User: The target is a DUF493 domain-containing protein from the Bacteroidota/Chlorobiota group, and the binder is a nanobody.
Target: MKLKGKIKSNGIGKQAKDFNKEQVNYPITFNFKAMMDAHIDDDENKQSLAEAFNKFDIKHSYTDKKISSKGTYVSFTYKITIVSKQIMNEFYAHLKTVNGLKFAL
Starting binder, the first parent sequence: QVQLQESGGGLVQAGGSLKLSCTASGLTLIDYEVGWFRQIARKKREFVASIVGPYGFTNYLDSVKGRFIISRDDAKNTLYLQMNSLKPEDTAVYYCAAAADPGEPFDAGNIDYWGQGTQVTVSS
Residues are numbered sequentially along each chain. Structures and outcomes here are computed: any change in binding is predicted, not measured. A mutant replaces the parent sequence only if it is predicted to bind better.

User: First, P102I + G103I + E104V. In the parent sequence, P102 packs against the target's I12 and F103, and its backbone H-bonds to K102. G103 only grazes the target, while E104 H-bonds to S69 and to the backbone of K70. Is this mutant the better binder?

Expert: No, it's predicted to be a much poorer one, so the parent stays. The model settles on no reliable pose, so there are no new contacts to read. Trading E104's charge for a greasy side chain may hurt, but the three swaps can't be separated.

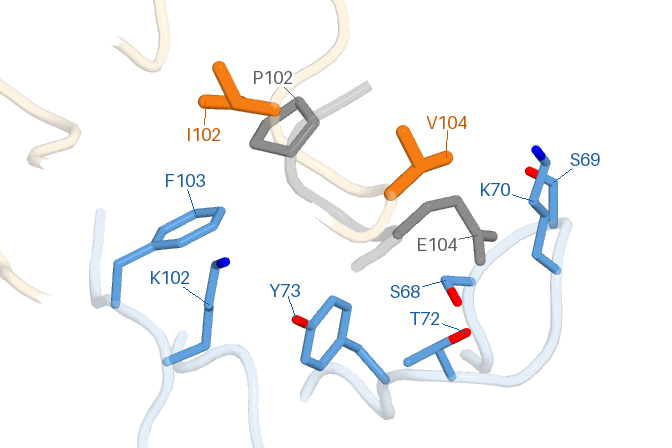
P102I and E104V beside target residues S69, K70, K102 and F103, with the old side chains gray, the new ones orange and the target blue. Throughout, dashed lines are the polar contacts of just the one model drawn; only those that persist from model to model count as bonds in the text.

User: In what direction, if any, would P105D move binding? P105 rests on the target's T72 and Y73.

Expert: Upward, by the prediction, and P105D joins the parent sequence. D105 now H-bonds to the target's Y73, which a proline side chain cannot do; that is a plausible reason for the gain. Nearby, E104 also picks up an H-bond to S68.

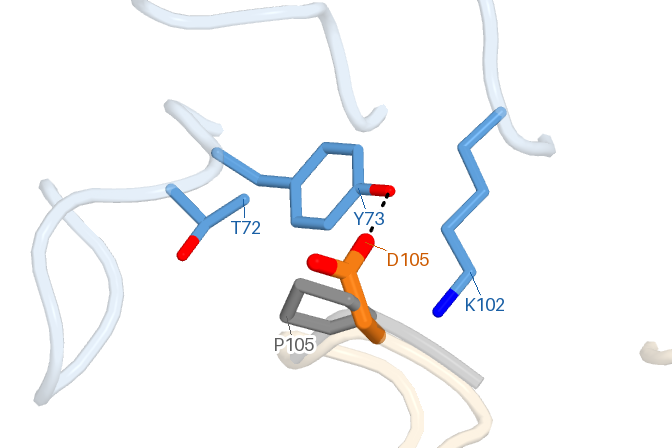
P105D beside target residues T72, Y73 and K102.

User: What's the binding verdict on P54F? P54 sits in CDR2 against the target's A16 and D18.

Expert: Unfavorable: much weaker predicted binding. The binder takes up a different pose, with F54 against the target's I28, F30 and M88. Phenylalanine is probably too bulky for the spot that the compact proline fills.

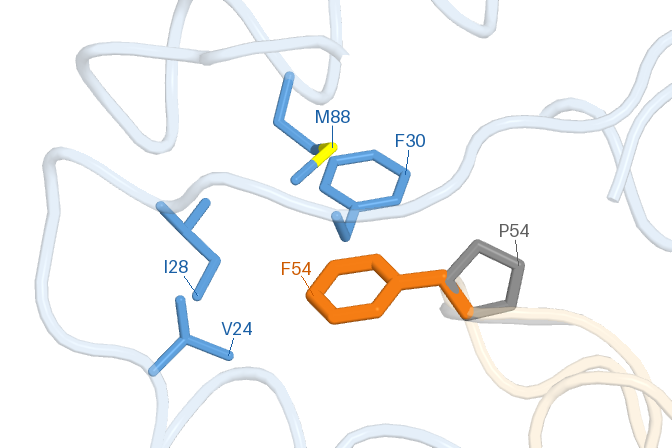
P54F near target residues V24, I28, F30 and M88, with the old binder laid onto the new pose.

User: Next door is Y55I. Y55 packs on the target's F19 and Y92, and its backbone H-bonds to K96. Does the mutant bind better than the parent sequence?

Expert: No, it's expected to bind far worse. The pose changes again: I55 touches M88 and Y92, and the H-bond to K96 is gone. Losing the aromatic ring is a likely part of the cost.

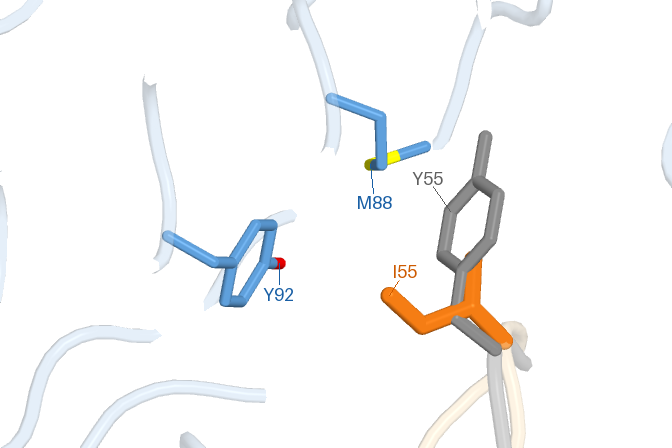
Y55I near target residues M88 and Y92, with the old binder laid onto the new pose.

User: And Y55F + P102L, which way does that pair move binding? Y55 has the contacts just described, and P102 still packs on the target's I12 and F103, with its backbone bonded to K102.

Expert: Upward, in the prediction, so both swaps enter the parent sequence. F55 keeps an aromatic ring on Y92, adds M88 and retains the backbone H-bond to K96. L102 packs on the target's I7, S9, F103 and L105, and its backbone pairs with that of I7. The added nonpolar packing may help, but nothing here separates the two swaps.

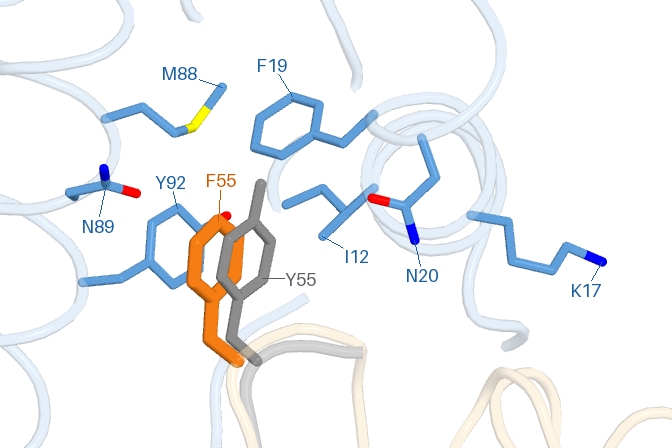
Y55F beside target residues F19, M88 and Y92.

User: What's the verdict on A100S? A100 barely grazes the target's I7.

Expert: Indifferent: no real change is predicted, and the parent sequence stays. S100 gains an H-bond to the target's K8, but L102 loses its packing on S9. The two may roughly cancel.

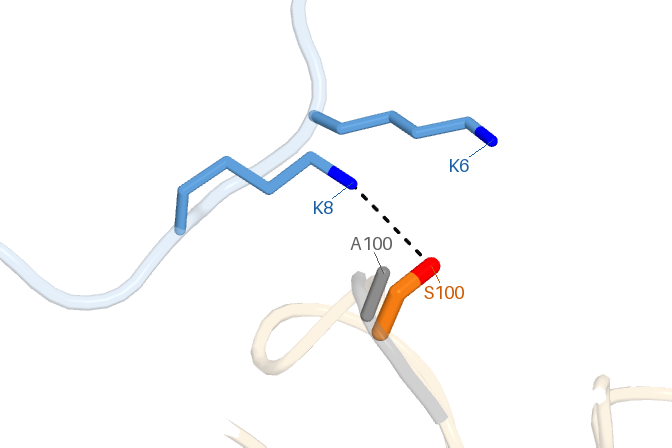
A100S beside target residues K6 and K8.

User: Back to position 54, with P54L. In the current parent sequence P54 packs on the target's I12 and A16. Is leucine the better choice?

Expert: No, it's predicted to be a much poorer one. No dependable pose emerges, so its contacts can't be described. Leucine's larger side chain may not fit where proline does.

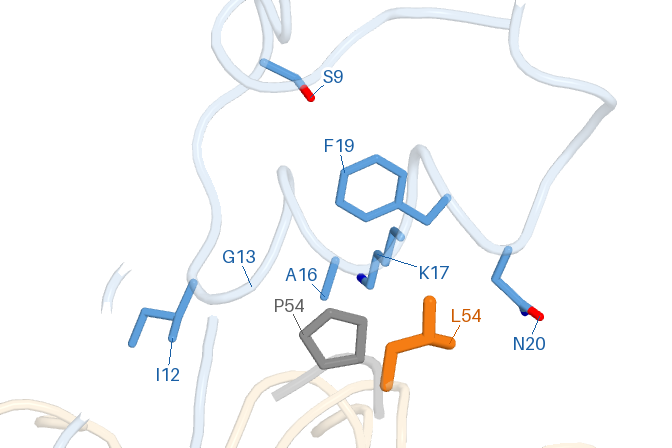
P54L near target residues I12, A16 and F19.

User: P54F can also be asked again, now that the parent sequence carries F55, L102 and D105. P54 still packs on I12 and A16. Where does binding go?

Expert: Downward, and by a lot, according to the model. The pose shifts, F54 lands on the target's K21, I28 and F30, and E104 loses its H-bond to the backbone of S69. Excess bulk remains the simplest explanation, in this parent as in the earlier one.

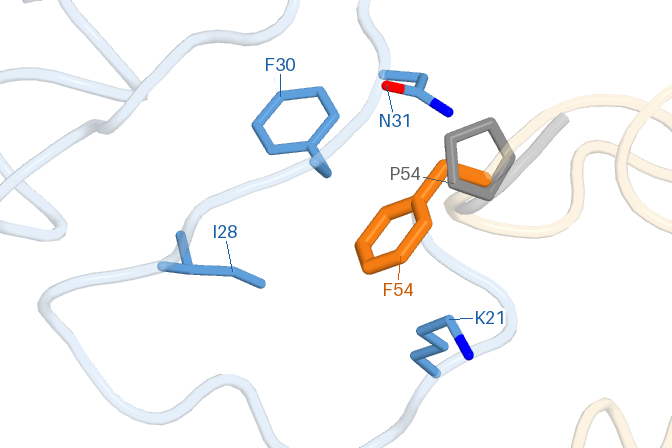
P54F near target residues K21, I28 and F30, with the old binder laid onto the new pose.

User: What about E33W? E33, in CDR1, lightly touches the target's K102 and F103.

Expert: Unfavorable: binding is predicted to be weaker, though not drastically. W33 does pack on the target's Y73 and F103, and D105 gains an H-bond to Y73. Against that, E104 no longer packs on S69, and a negative charge near K102 is gone, which may outweigh the new contacts.

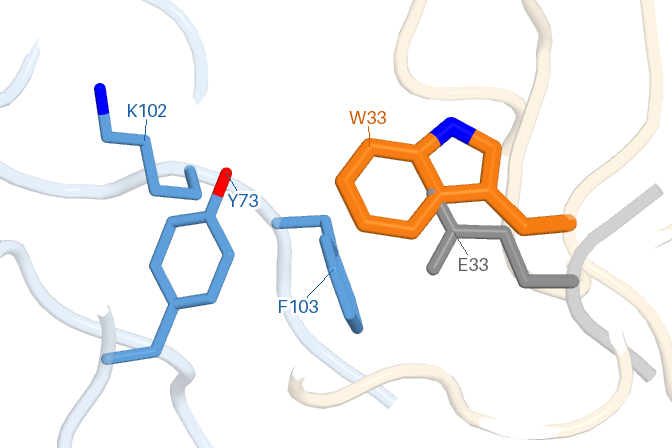
E33W beside target residues Y73, K102 and F103.

User: Does D105W improve on the parent sequence? D105 H-bonds to the target's T72 and packs on T72 and Y73.

Expert: No, the prediction is far weaker binding. W105 still packs on T72, but the H-bond and the contact with Y73 disappear, and D107 loses its salt bridge with the target's K70. A large, mostly nonpolar side chain seems a poor stand-in for a small acid here.

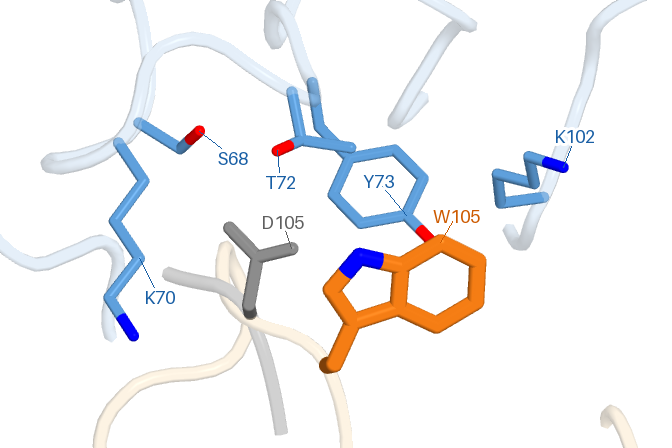
D105W beside target residues K70, T72 and Y73.

User: Which way would F55V + E104A + D105Q go? F55 packs on the target's M88 and Y92, E104 H-bonds to S69 and its backbone, and D105 H-bonds to T72.

Expert: Steeply downward, by the prediction. V55 keeps only Y92, A104 is left with a backbone H-bond to K102, and Q105 packs on T72 and Y73 without the H-bond. The mutant loses both an aromatic ring and acidic groups, but the share due to each swap is unknown.

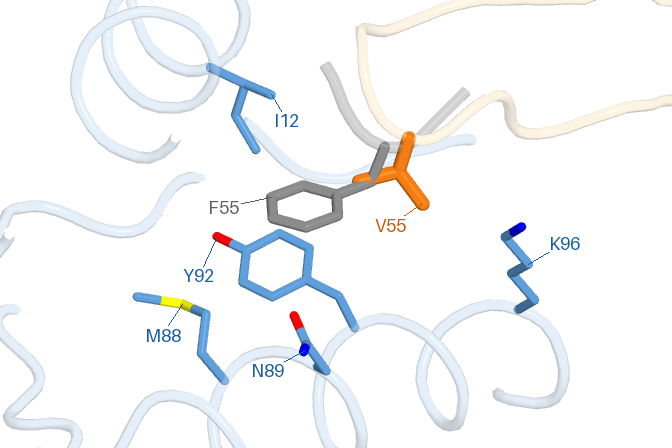
F55V beside target residues M88, Y92 and K96.

User: L102M looks like a modest change. L102 packs on the target's I7, S9, F103 and L105, and its backbone pairs with that of I7. What's the verdict?

Expert: Unfavorable: much weaker predicted binding. M102 keeps the backbone pairing and gains a backbone H-bond to K102, but no longer packs on I7 or L105. That lost packing may contribute, though the contacts don't fully explain so large a drop.

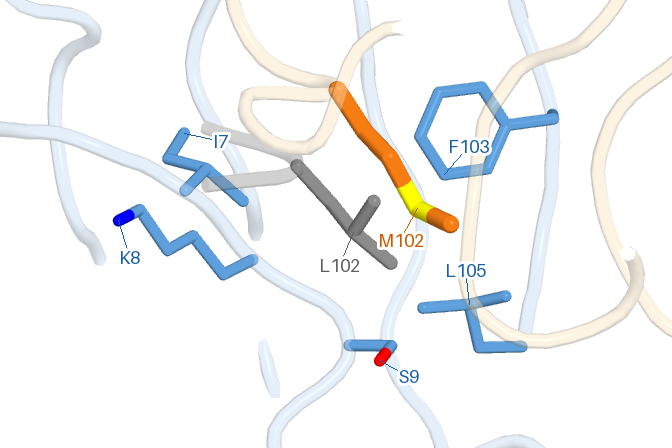
L102M beside target residues I7, S9, F103 and L105.

User: Now D31E + G56D + G103D. D31 forms a salt bridge with the target's K17, while G56 and G103 make only light contact. Is the mutant a better binder?

Expert: Yes, it's the better binder by the prediction, and all three swaps join the parent sequence. E31 keeps the salt bridge and adds packing on G13 and K17. D103 forms salt bridges with the target's K33 and K66 and an H-bond to S75, while D56 still barely touches K96. Acids facing lysines are a reasonable explanation, but the swaps came together.

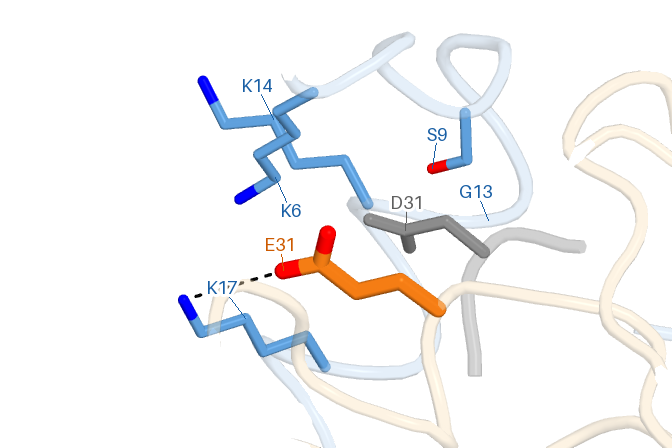
D31E beside target residues S9, G13 and K17.

User: In what direction would D101Q move things? D101 only brushes the target's N10.

Expert: Downward, the model suggests, by a moderate amount. Q101 brushes N10 just as lightly, while D103 loses its H-bond to S75. That loss may matter, but the contacts offer no firm explanation.

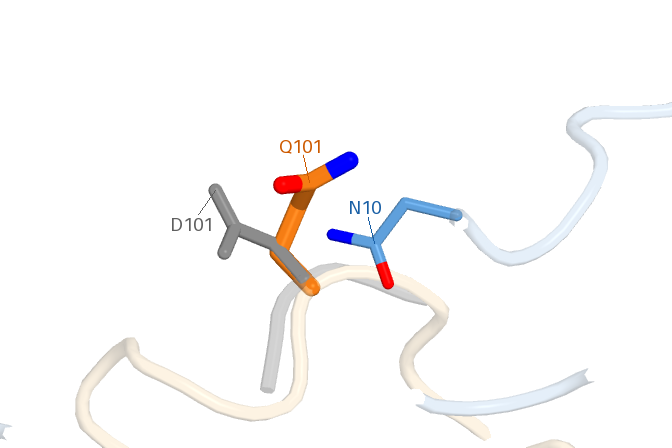
D101Q beside target residue N10.

User: What's the verdict on L27Y + V52L? L27 barely meets the target's K6, and V52 packs on F103.

Expert: Unfavorable: far weaker predicted binding. L52 still packs on F103 and Y27 makes no steady contact, but the pose shifts. V2 comes off K6, T28 comes off K17, and E31 loses its backbone H-bond to S9. The larger side chains may disturb the fit; which one matters more is unclear.

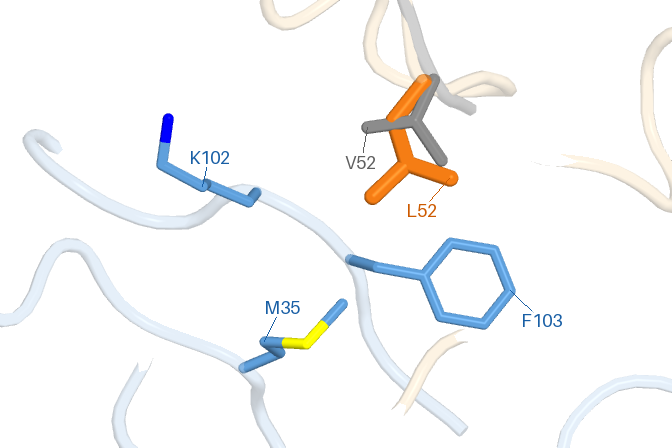
V52L near target residues M35, K102 and F103, with the old binder laid onto the new pose.

User: D101E keeps the charge that D101Q removes. D101 still has only its light touch on N10. Does glutamate beat the parent sequence?

Expert: No, it's predicted to be much the poorer binder. E101 has no steady contact with the target. E33 gains a salt bridge with K102, yet Y32 loses its H-bond to the backbone of I7 and E31 its backbone H-bond to S9. As the charge is unchanged, the extra length may be what disturbs the neighbors.

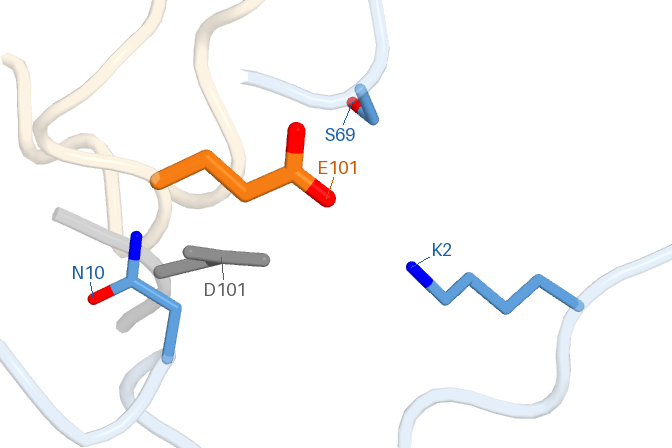
D101E near target residues K2, N10 and S69.

User: Where does D103Y + E104H take binding? D103 holds salt bridges with the target's K33 and K66 and an H-bond to S75; E104 H-bonds to S69 and its backbone.

Expert: Sharply downward, in the prediction. Y103 packs on M35, K66 and S75 but has no charge to offer the lysines, and H104 keeps only part of E104's contact with S69. Losing the salt bridges is a likely cost, though the swaps aren't tested apart.

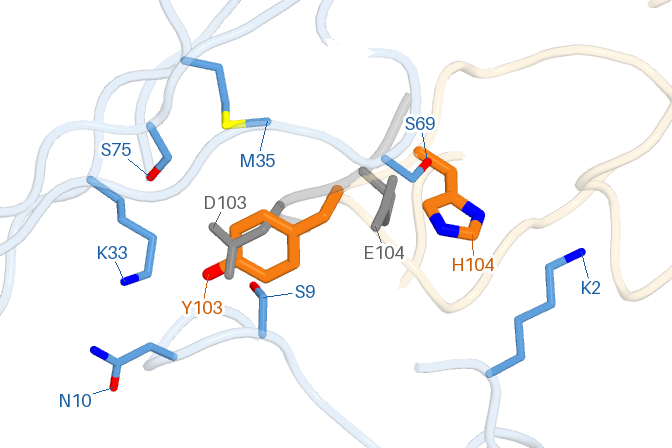
D103Y and E104H beside target residues K33, M35, S69 and S75.

User: And N59Y + E104R? N59 barely touches the target's K102, and E104 has the same S69 contacts as before. What's the verdict?

Expert: Unfavorable: far weaker predicted binding. Y59 gains H-bonds to the backbone of K102 and F103, but R104 merely brushes S69, and D105 loses its H-bond to T72. Putting a positive charge on a lysine-rich surface may hurt, though the pairing leaves this unproven.

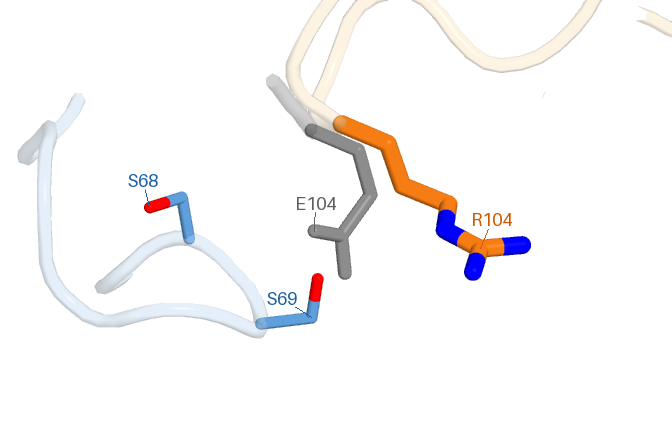
E104R beside target residues S68 and S69.

User: Which sequence is the overall best, then?

Expert: The parent sequence carrying D31E, Y55F, G56D, P102L, G103D and P105D. It is predicted to bind far better than the starting binder.
Final binder: QVQLQESGGGLVQAGGSLKLSCTASGLTLIEYEVGWFRQIARKKREFVASIVGPFDFTNYLDSVKGRFIISRDDAKNTLYLQMNSLKPEDTAVYYCAAAADLDEDFDAGNIDYWGQGTQVTVSS

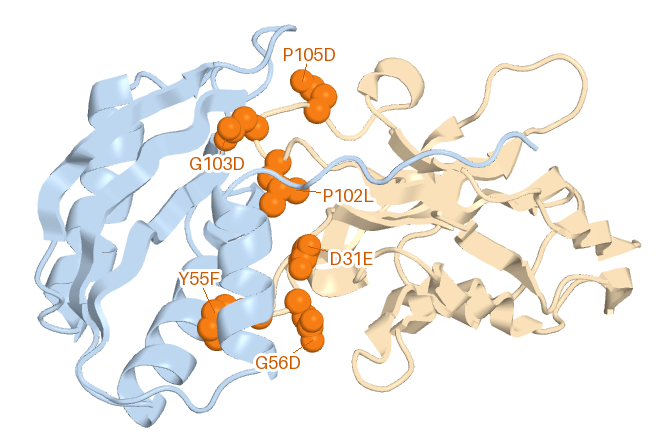
The whole final complex, with the target pale blue, the binder pale orange and the side chains that differ from the start as orange spheres.

User: What does this target want from a binder?

Expert: The predictions favor two kinds of contact: a snug nonpolar patch and acids set against lysines.

In CDR2, they favor a compact proline at 54, against the target's A16 and F19; leucine and phenylalanine both fall far behind. Position 55 favors an aromatic ring on M88 and Y92: tyrosine and phenylalanine both serve, isoleucine does not, and valine fails in a group of swaps. F57, never swapped, covers Y92, L95 and F103.

In CDR3, leucine at 102 is favored over methionine, for reasons only partly visible. An acid at 103 can meet K33 and K66, and D107 pairs with K70. E104 binds around S69, and every mutant that replaces it falls far, though always alongside other swaps. At 105, aspartate is favored over proline and tryptophan, with H-bonds to S68 and T72. D101 is best left alone, even though its own contact is slight.

In CDR1, an acid at 31 pairs with K17, and E33 is favored over tryptophan.

What to avoid, on these predictions, is bulk at 54, loss of the ring at 55, and giving up the CDR3 acids. New contacts alone are no guarantee: several mutants gain some and are still predicted to bind worse.